Biochemist: The target is the anti-sigma F factor antagonist from Eubacteriales: MDIATKTVNRNLIVNITGDIDHHSSDEIRNKIDKDIKRNNIKNIIFDFSNVSFMDSSGIGVIIGRYKLVEKQGGQVIACCIDGNIKRIFDVSGLSSILKTYKSCALALEALGGK

The starting minibinder is: MTPRERFLERLEERAEKASEDEIVAVFLVLFFLGDLPAFLFFLRRMGEEQLRRLRRRFLRDMDFDPEEKRRLARAFEEVRREKRRR

Backbone model:
Amino acid sequence: MDIATKTVNRNLIVNITGDIDHHSSDEIRNKIDKDIKRNNIKNIIFDFSNVSFMDSSGIGVIIGRYKLVEKQGGQVIACCIDGNIKRIFDVSGLSSILKTYKSCALALEALGGK
Amino acid sequence: MTPRERFLERLEERAEKASEDEIVAVFLVLFFLGDLPAFLFFLRRMGEEQLRRLRRRFLRDMDFDPEEKRRLARAFEEVRREKRRR
């Protein structure tokens, strides 16, 4: 599992490569939380284009970050959900809670409308 | 019908076909929404062994603050008491 982040204004784009599971979730959580503080982040965009597998541990990471930025008036957005990842989003009901986009470019456009 | 009611209707149907890990994800979202009646409704449908495994995964895998942990413990205990009364 590899994690890369990019800051665009107050938006943190999180690109995860590989599996999101119990073994990787702590590293993902720690990286995101550190970057939120360093860059005064308001919104998080999860880019799932390179994610091979995600289980309920991944759902927990997303919910935890949603709670964190919501307290500051921000939001969590997901992009590039397909394949096996789509199933856990749909079954869990998370797809009804988060705004989703086909690409991170579309997500940034939606946020940049202020 | 509200978006919440539509969500819950679809969720019940999908949970019947869901893996144990997917069921954990369902309960995480319900707990996050703060819908205690819905959370308890689905929790009551679990067998005692399923409840024990679910509780363990929640405490292991999730970033709950102390108030959330207390709410979780109360919900599981309420369901356990109800099962013992029957």

Structural biologist: Every structure and binding outcome here is predicted from a computed interface, not measured.

Biochemist: What happens with Phe7Glu, Leu11Phe and Met62Leu?

Structural biologist: The design ties with the start, which is kept. In the binder's first helix, position 7 gives up packing against target Gly93, and position 11 stops grazing target Val91 and Ser92. Loop residue 62 leaves target Gly60. These contacts may be peripheral.

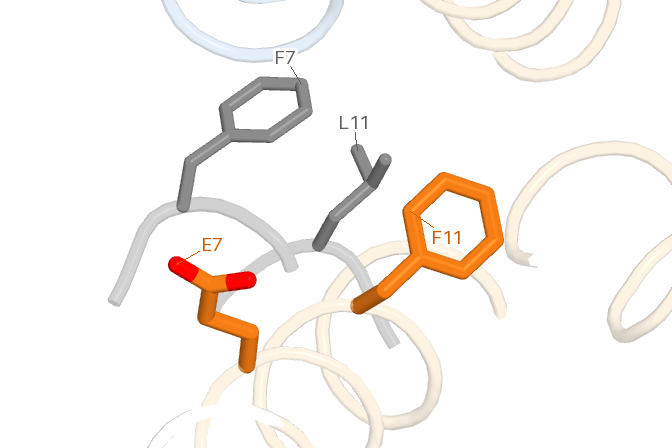
Phe7Glu and Leu11Phe, with the old binder overlaid on the new pose, old side chains gray and new ones orange; no target residue (blue in close-ups) is near enough to draw. These views use one predicted model apiece and draw its polar contacts as dashes; some don't hold up in repeat predictions, and the text doesn't count them.

Biochemist: And Lys17Trp, also in the first helix?

Structural biologist: The calculation shows no preference, so the start stays. Lys17 only brushes target Arg87, whereas tryptophan lies against both Arg87 and Val91. Binder Arg14 loses its hydrogen bond to the backbone of target Asp90, perhaps offsetting the added packing.

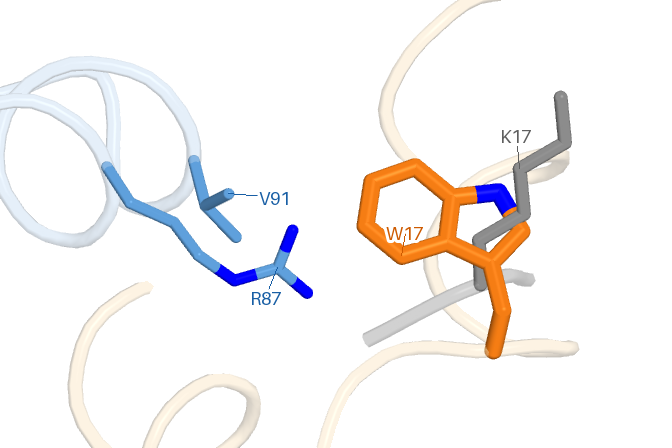
Lys17Trp beside target Arg87 and Val91.

Biochemist: What about Leu28Gln, in the second helix?

Structural biologist: It is favored by the calculation and becomes the best design so far. Glutamine keeps leucine's packing against target Ser56 and Ile59 and adds a hydrogen bond to the Ser56 backbone. That pairing of shape and polarity plausibly explains the gain, although other contacts shift too, with binder Asp61 gaining a backbone hydrogen bond to target Arg29.

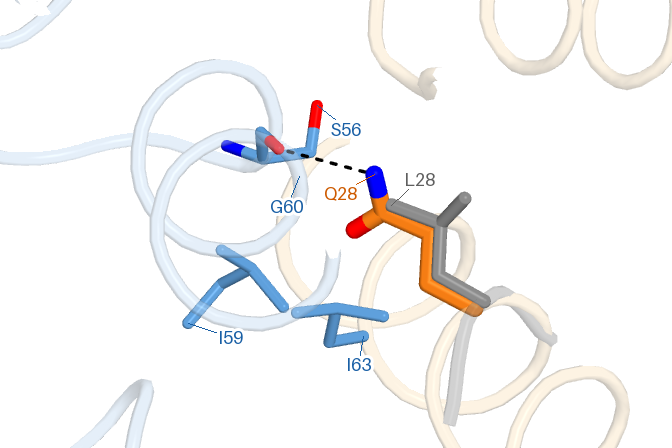
Leu28Gln with target Ser56, Ile59, Gly60 and Ile63.

Biochemist: With Gln28 in place, how do Leu11Val and Lys17Arg fare?

Structural biologist: They are neutral by the score and are not kept. Position 11 loses a faint contact with target Val91, and arginine skims target Arg87 much as lysine does. Neither position seems to contribute much here.

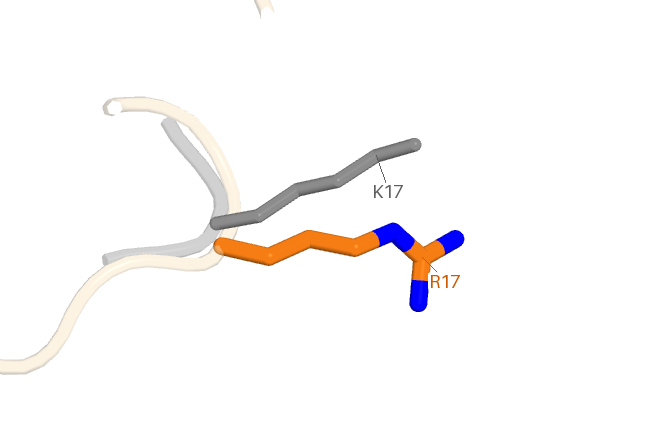
Lys17Arg, with no target residue close enough to draw.

Biochemist: What does Glu68Ile do in the fifth helix?

Structural biologist: It is expected to hurt, so glutamate stays. Glu68 forms a salt bridge with target Lys67, while uncharged isoleucine finds no lasting contact. Losing that charge pair is the likely cost, though binder Gln28 also loses its packing against target Ile59.

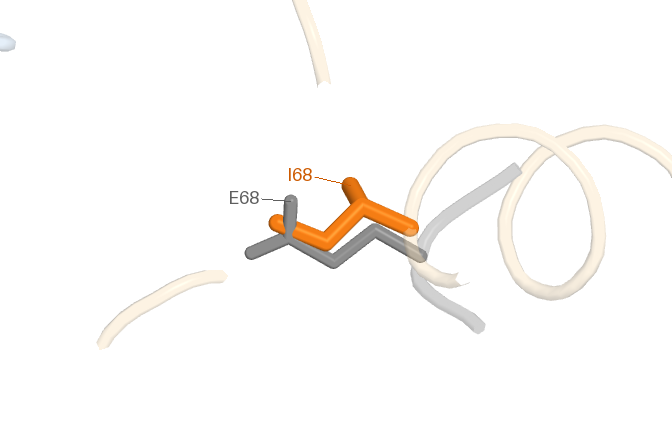
Glu68Ile, with the old binder overlaid on the new pose and no target residue near enough to draw.

Biochemist: How about Glu22Phe, Phe32Gln and Leu33Ile, all in the second helix?

Structural biologist: That design is far inferior by the score and is dropped. Beforehand, Glu22 forms a salt bridge with target Arg87, Phe32 nestles against target Ile63, Tyr66, Lys67 and Ile97, and Leu33 also meets Ile97. Afterward, the binder cannot be placed reliably, so its new contacts are unknown. Removing both a charge partner and an aromatic anchor may be too much, but no single mutation can be blamed.

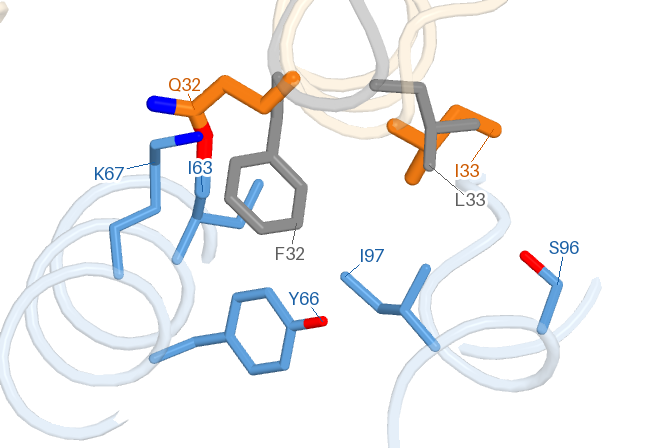
Phe32Gln and Leu33Ile with target Ile63, Tyr66, Lys67, Ser96 and Ile97.

Biochemist: And Phe32Ala together with Glu68Arg?

Structural biologist: The calculation disfavors the pair, and neither is kept. Of the ring's packing partners, alanine retains only target Ile63, though its backbone hydrogen bonds to target Lys67. Arg68 loses the salt bridge to that lysine, whose charge it now shares. Either loss could matter.

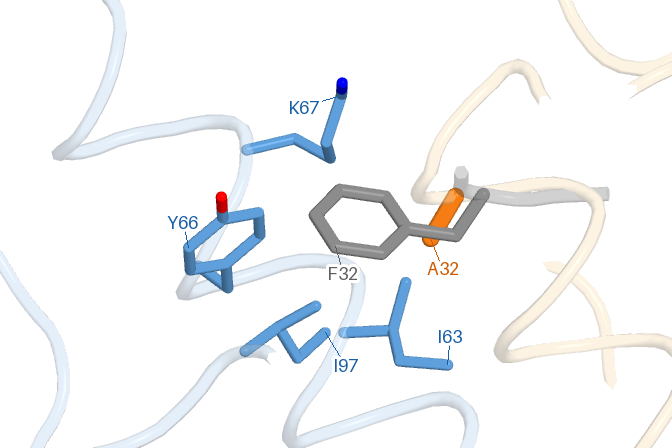
Phe32Ala with target Ile63, Tyr66, Lys67 and Ile97.

Biochemist: What comes of Arg60Leu, in the fourth helix?

Structural biologist: It is inferior by the score, so arginine remains. Arg60 rests against target His22, whereas leucine merely grazes target Arg29. Binder Asp61 also loses its hydrogen bond to target Ser57, and binder Asp63 its packing against Arg29, so the cost may lie in unsettling the adjacent loop.

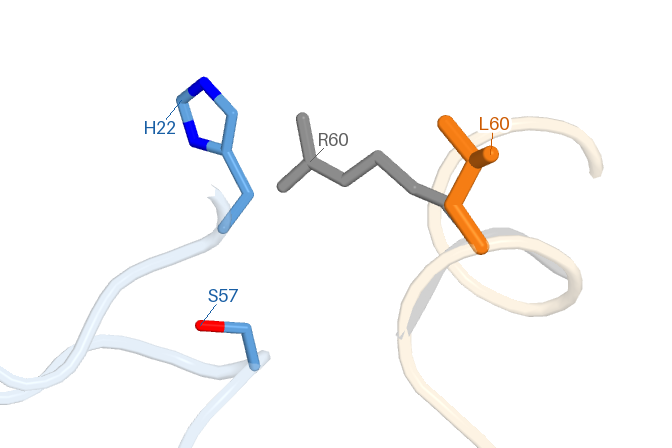
Arg60Leu with target His22 and Ser57.

Biochemist: What about Lys17Trp, Ala25Tyr and Asp63Ser?

Structural biologist: Together they are expected to hurt greatly, and all are discarded. Ala25, in the second helix, fits against target Ile59 and Ile88. Tyrosine additionally reaches target Asp55, Ser56 and Ser92, but binder Glu22 stops packing against target Arg87, which suggests crowding. Trp17 makes no stable contact, and Ser63 forfeits the loop's salt bridges to target Arg29 and Arg65. More contact at one position need not improve the whole interface.

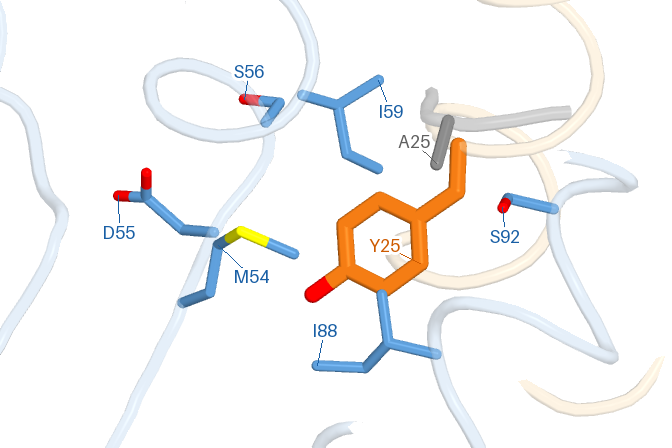
Ala25Tyr among target Met54, Asp55, Ser56, Ile59, Ile88 and Ser92.

Biochemist: How do Val26Phe, Arg60Gln and Asp61Leu compare?

Structural biologist: They come out about level with the best design so far, which stands. Valine's packing against target Val91 becomes a glancing touch, and Gln60 leaves target His22. Leu61 loses aspartate's hydrogen bonds to target Ser56 and Ser57 but still lies against both. Binder Asp21 and Ala25 gain contact with Ser56, possibly compensating, so the His22 contact looks dispensable in this setting.

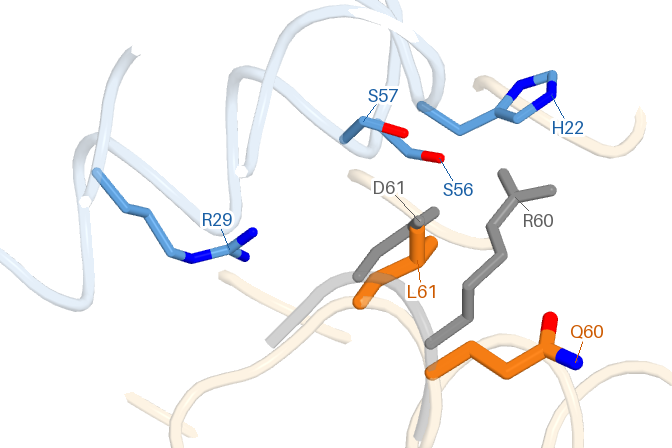
Asp61Leu and Arg60Gln with target His22, Arg29, Ser56 and Ser57.

Biochemist: And Glu22Asp with Arg57Gln?

Structural biologist: This design is disfavored by the calculation and set aside. Aspartate preserves the salt bridge to target Arg87 but packs against target Val91 instead. In the fourth helix, Gln57 hardly reaches target Ser56, to which arginine hydrogen bonds. Both side chains are shorter, so reach may matter at either position.

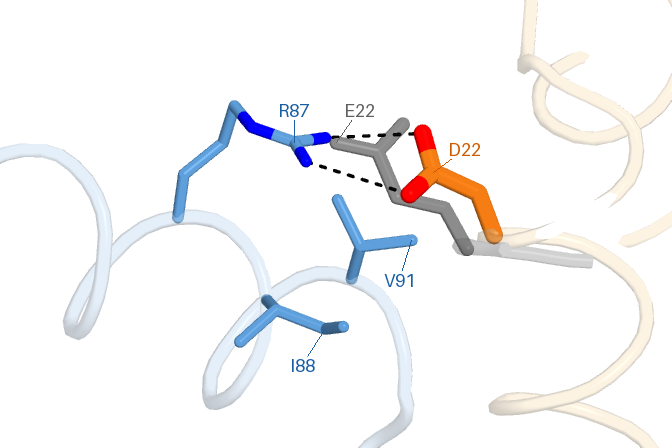
Glu22Asp with target Arg87, Ile88 and Val91.

Biochemist: What do Lys17Arg and Ala25His do?

Structural biologist: They are expected to hurt and are not adopted. Arg17 loses lysine's light touch on target Arg87. His25 hydrogen bonds to the backbone of target Ser56 and meets target Ile59 and Ser92, but gives up alanine's contact with target Ile88. As in the tyrosine design, binder Glu22 stops packing against Arg87. Since Lys17Arg appears earlier in a neutral design, bulk at position 25 is the likelier cause.

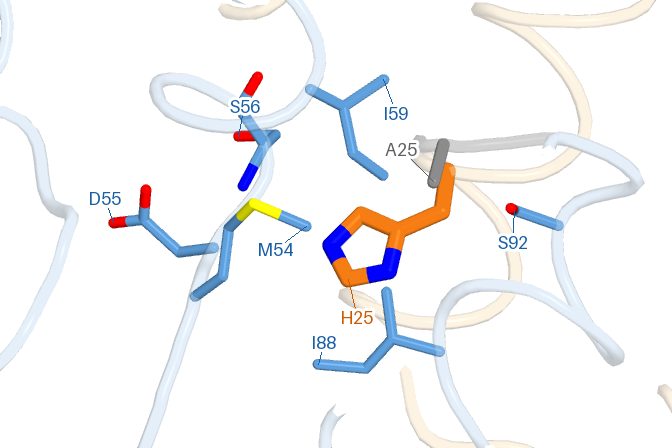
Ala25His among target Met54, Asp55, Ser56, Ile59, Ile88 and Ser92.

Biochemist: What about Phe31Ala and Leu33Lys, in the second helix?

Structural biologist: The pair is superior by the score and joins Gln28 in the best design so far. Position 31 has no persistent target contact before or after. Lys33 lies against target Ile97 as leucine does, presumably through its hydrocarbon stem. Elsewhere, binder Asp21 gains a hydrogen bond to the backbone of target Ser56, and binder Asp63 meets target Gly60, while binder Asp61 loses hydrogen bonds. The mutated residues' own contacts do not explain the gain.

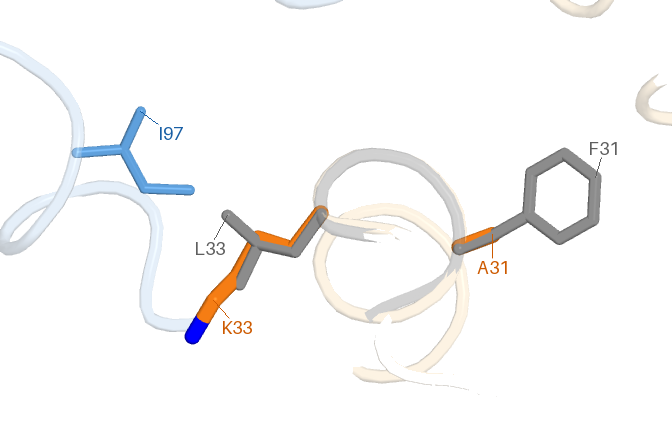
Leu33Lys and Phe31Ala with target Ile97.

Biochemist: From there, how do Val29His and Asp63Tyr fare?

Structural biologist: The calculation strongly disfavors them, so neither carries forward. Beforehand, binder Val29 in the second helix sits against target Ser92 and Leu94, and binder Asp63 forms salt bridges with target Arg29 and Arg65. The mutant has no trustworthy placement on the target. A larger polar ring at 29 or the missing charge at 63 could be responsible.

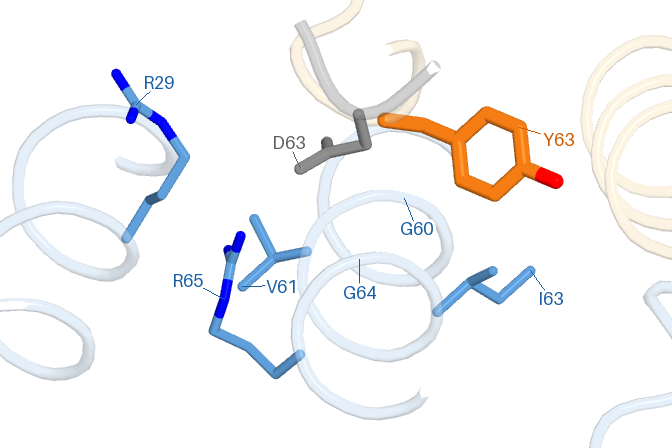
Asp63Tyr with target Arg29, Gly60, Val61, Ile63, Gly64 and Arg65.

Biochemist: And Val26Ile, Phe39Ile and Leu72Ile?

Structural biologist: These are expected to help, and all enter the best design so far. Ile26 packs against target Val91, as valine does. Positions 39 and 72, in the third and fifth helices, have no regular target contact in either form. Binder Arg14 gains a hydrogen bond to the backbone of target Ser92, while binder Glu22 and Ala25 gain packing against target Val91 and Ser56, respectively. The helices may settle more snugly, but the credit cannot be divided.

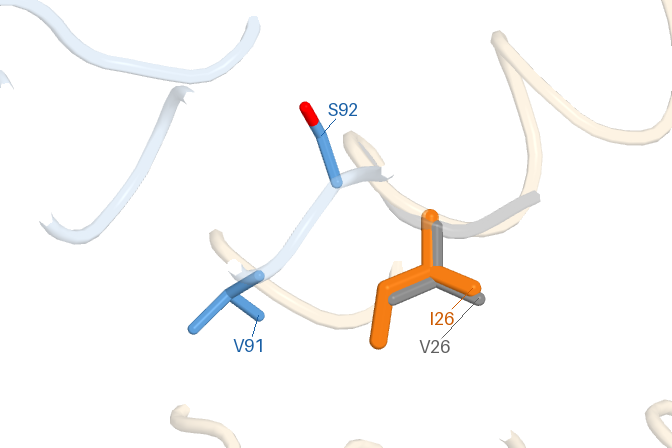
Val26Ile beside target Val91 and Ser92.

Biochemist: What does Asp61Ile do in the loop?

Structural biologist: By the score it is inferior, so aspartate stays. Neither residue holds a target contact in this background, so direct contacts offer no explanation. Binder Arg14 loses its bond to target Ser92, and binder Gln28 and Met62 lose packing against target Ser56 and Arg29, respectively. An indirect effect through the loop's shape is possible.

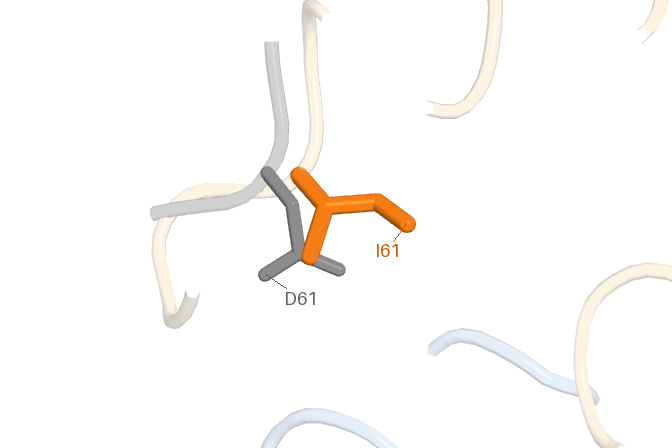
Asp61Ile, with no target residue close enough to draw.

Biochemist: What about Phe32Ala alone?

Structural biologist: It is disfavored by the calculation, and phenylalanine is retained. Alanine keeps contact with target Ile63 but loses target Tyr66, Lys67 and Ile97. Binder Phe64 picks up contacts with Ile63 and Lys67, apparently without making up the difference. With the mutation isolated, the ring's broad packing looks valuable in itself.

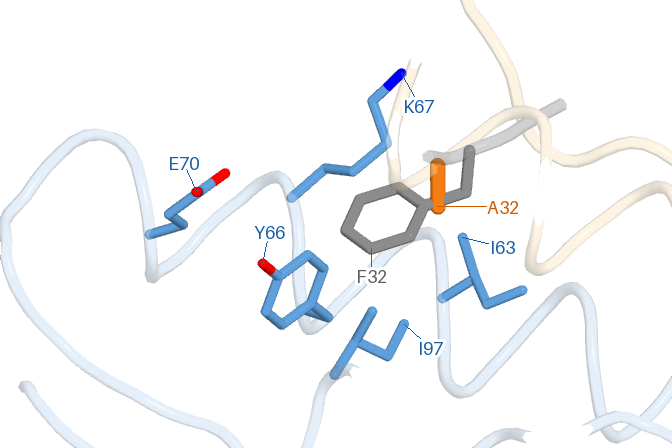
Phe32Ala with target Ile63, Tyr66, Lys67, Glu70 and Ile97.

Biochemist: Which design is best overall?

Structural biologist: The one carrying Val26Ile, Leu28Gln, Phe31Ala, Leu33Lys, Phe39Ile and Leu72Ile. It is far superior to the start by the score, and its interface is predicted with confidence.

Its sequence is: MTPRERFLERLEERAEKASEDEIVAIFQVLAFKGDLPAILFFLRRMGEEQLRRLRRRFLRDMDFDPEEKRRIARAFEEVRREKRRR

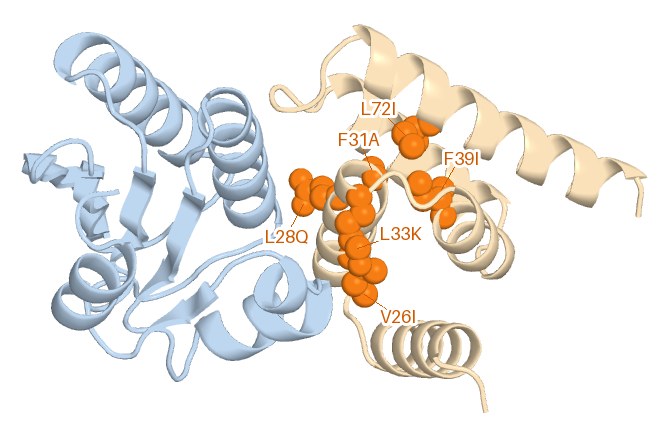
The whole final complex, with the target pale blue, the binder pale orange and side chains that differ from the start as orange spheres.

Biochemist: So what does this target want from a binder?

Structural biologist: The predictions favor a second helix that matches the target's largely nonpolar surface. That means a small Ala25 against target Ile59 and Ile88, an aliphatic residue at 26 against target Val91, a compact Val29 by target Ser92 and Leu94, and an aromatic Phe32 across target Ile63, Tyr66, Lys67 and Ile97. At 28 they favor glutamine, which both packs and hydrogen bonds at target Ser56, and at 33 they accept lysine against target Ile97.

Around that helix, they favor acidic side chains facing the target's positive charges: Glu22 at target Arg87, Asp63 at target Arg29 and Arg65, and Glu68 at target Lys67. Binder Asp21 and Arg57 add hydrogen bonds to target Ser56.

Single mutations argue against alanine at binder position 32, leucine at 60, and isoleucine at 61 or 68. The predictions also discourage bulk at 25 or 29, removing the acid at 22 or 63, and shortening 22 and 57 together, although that evidence comes only from combined mutations.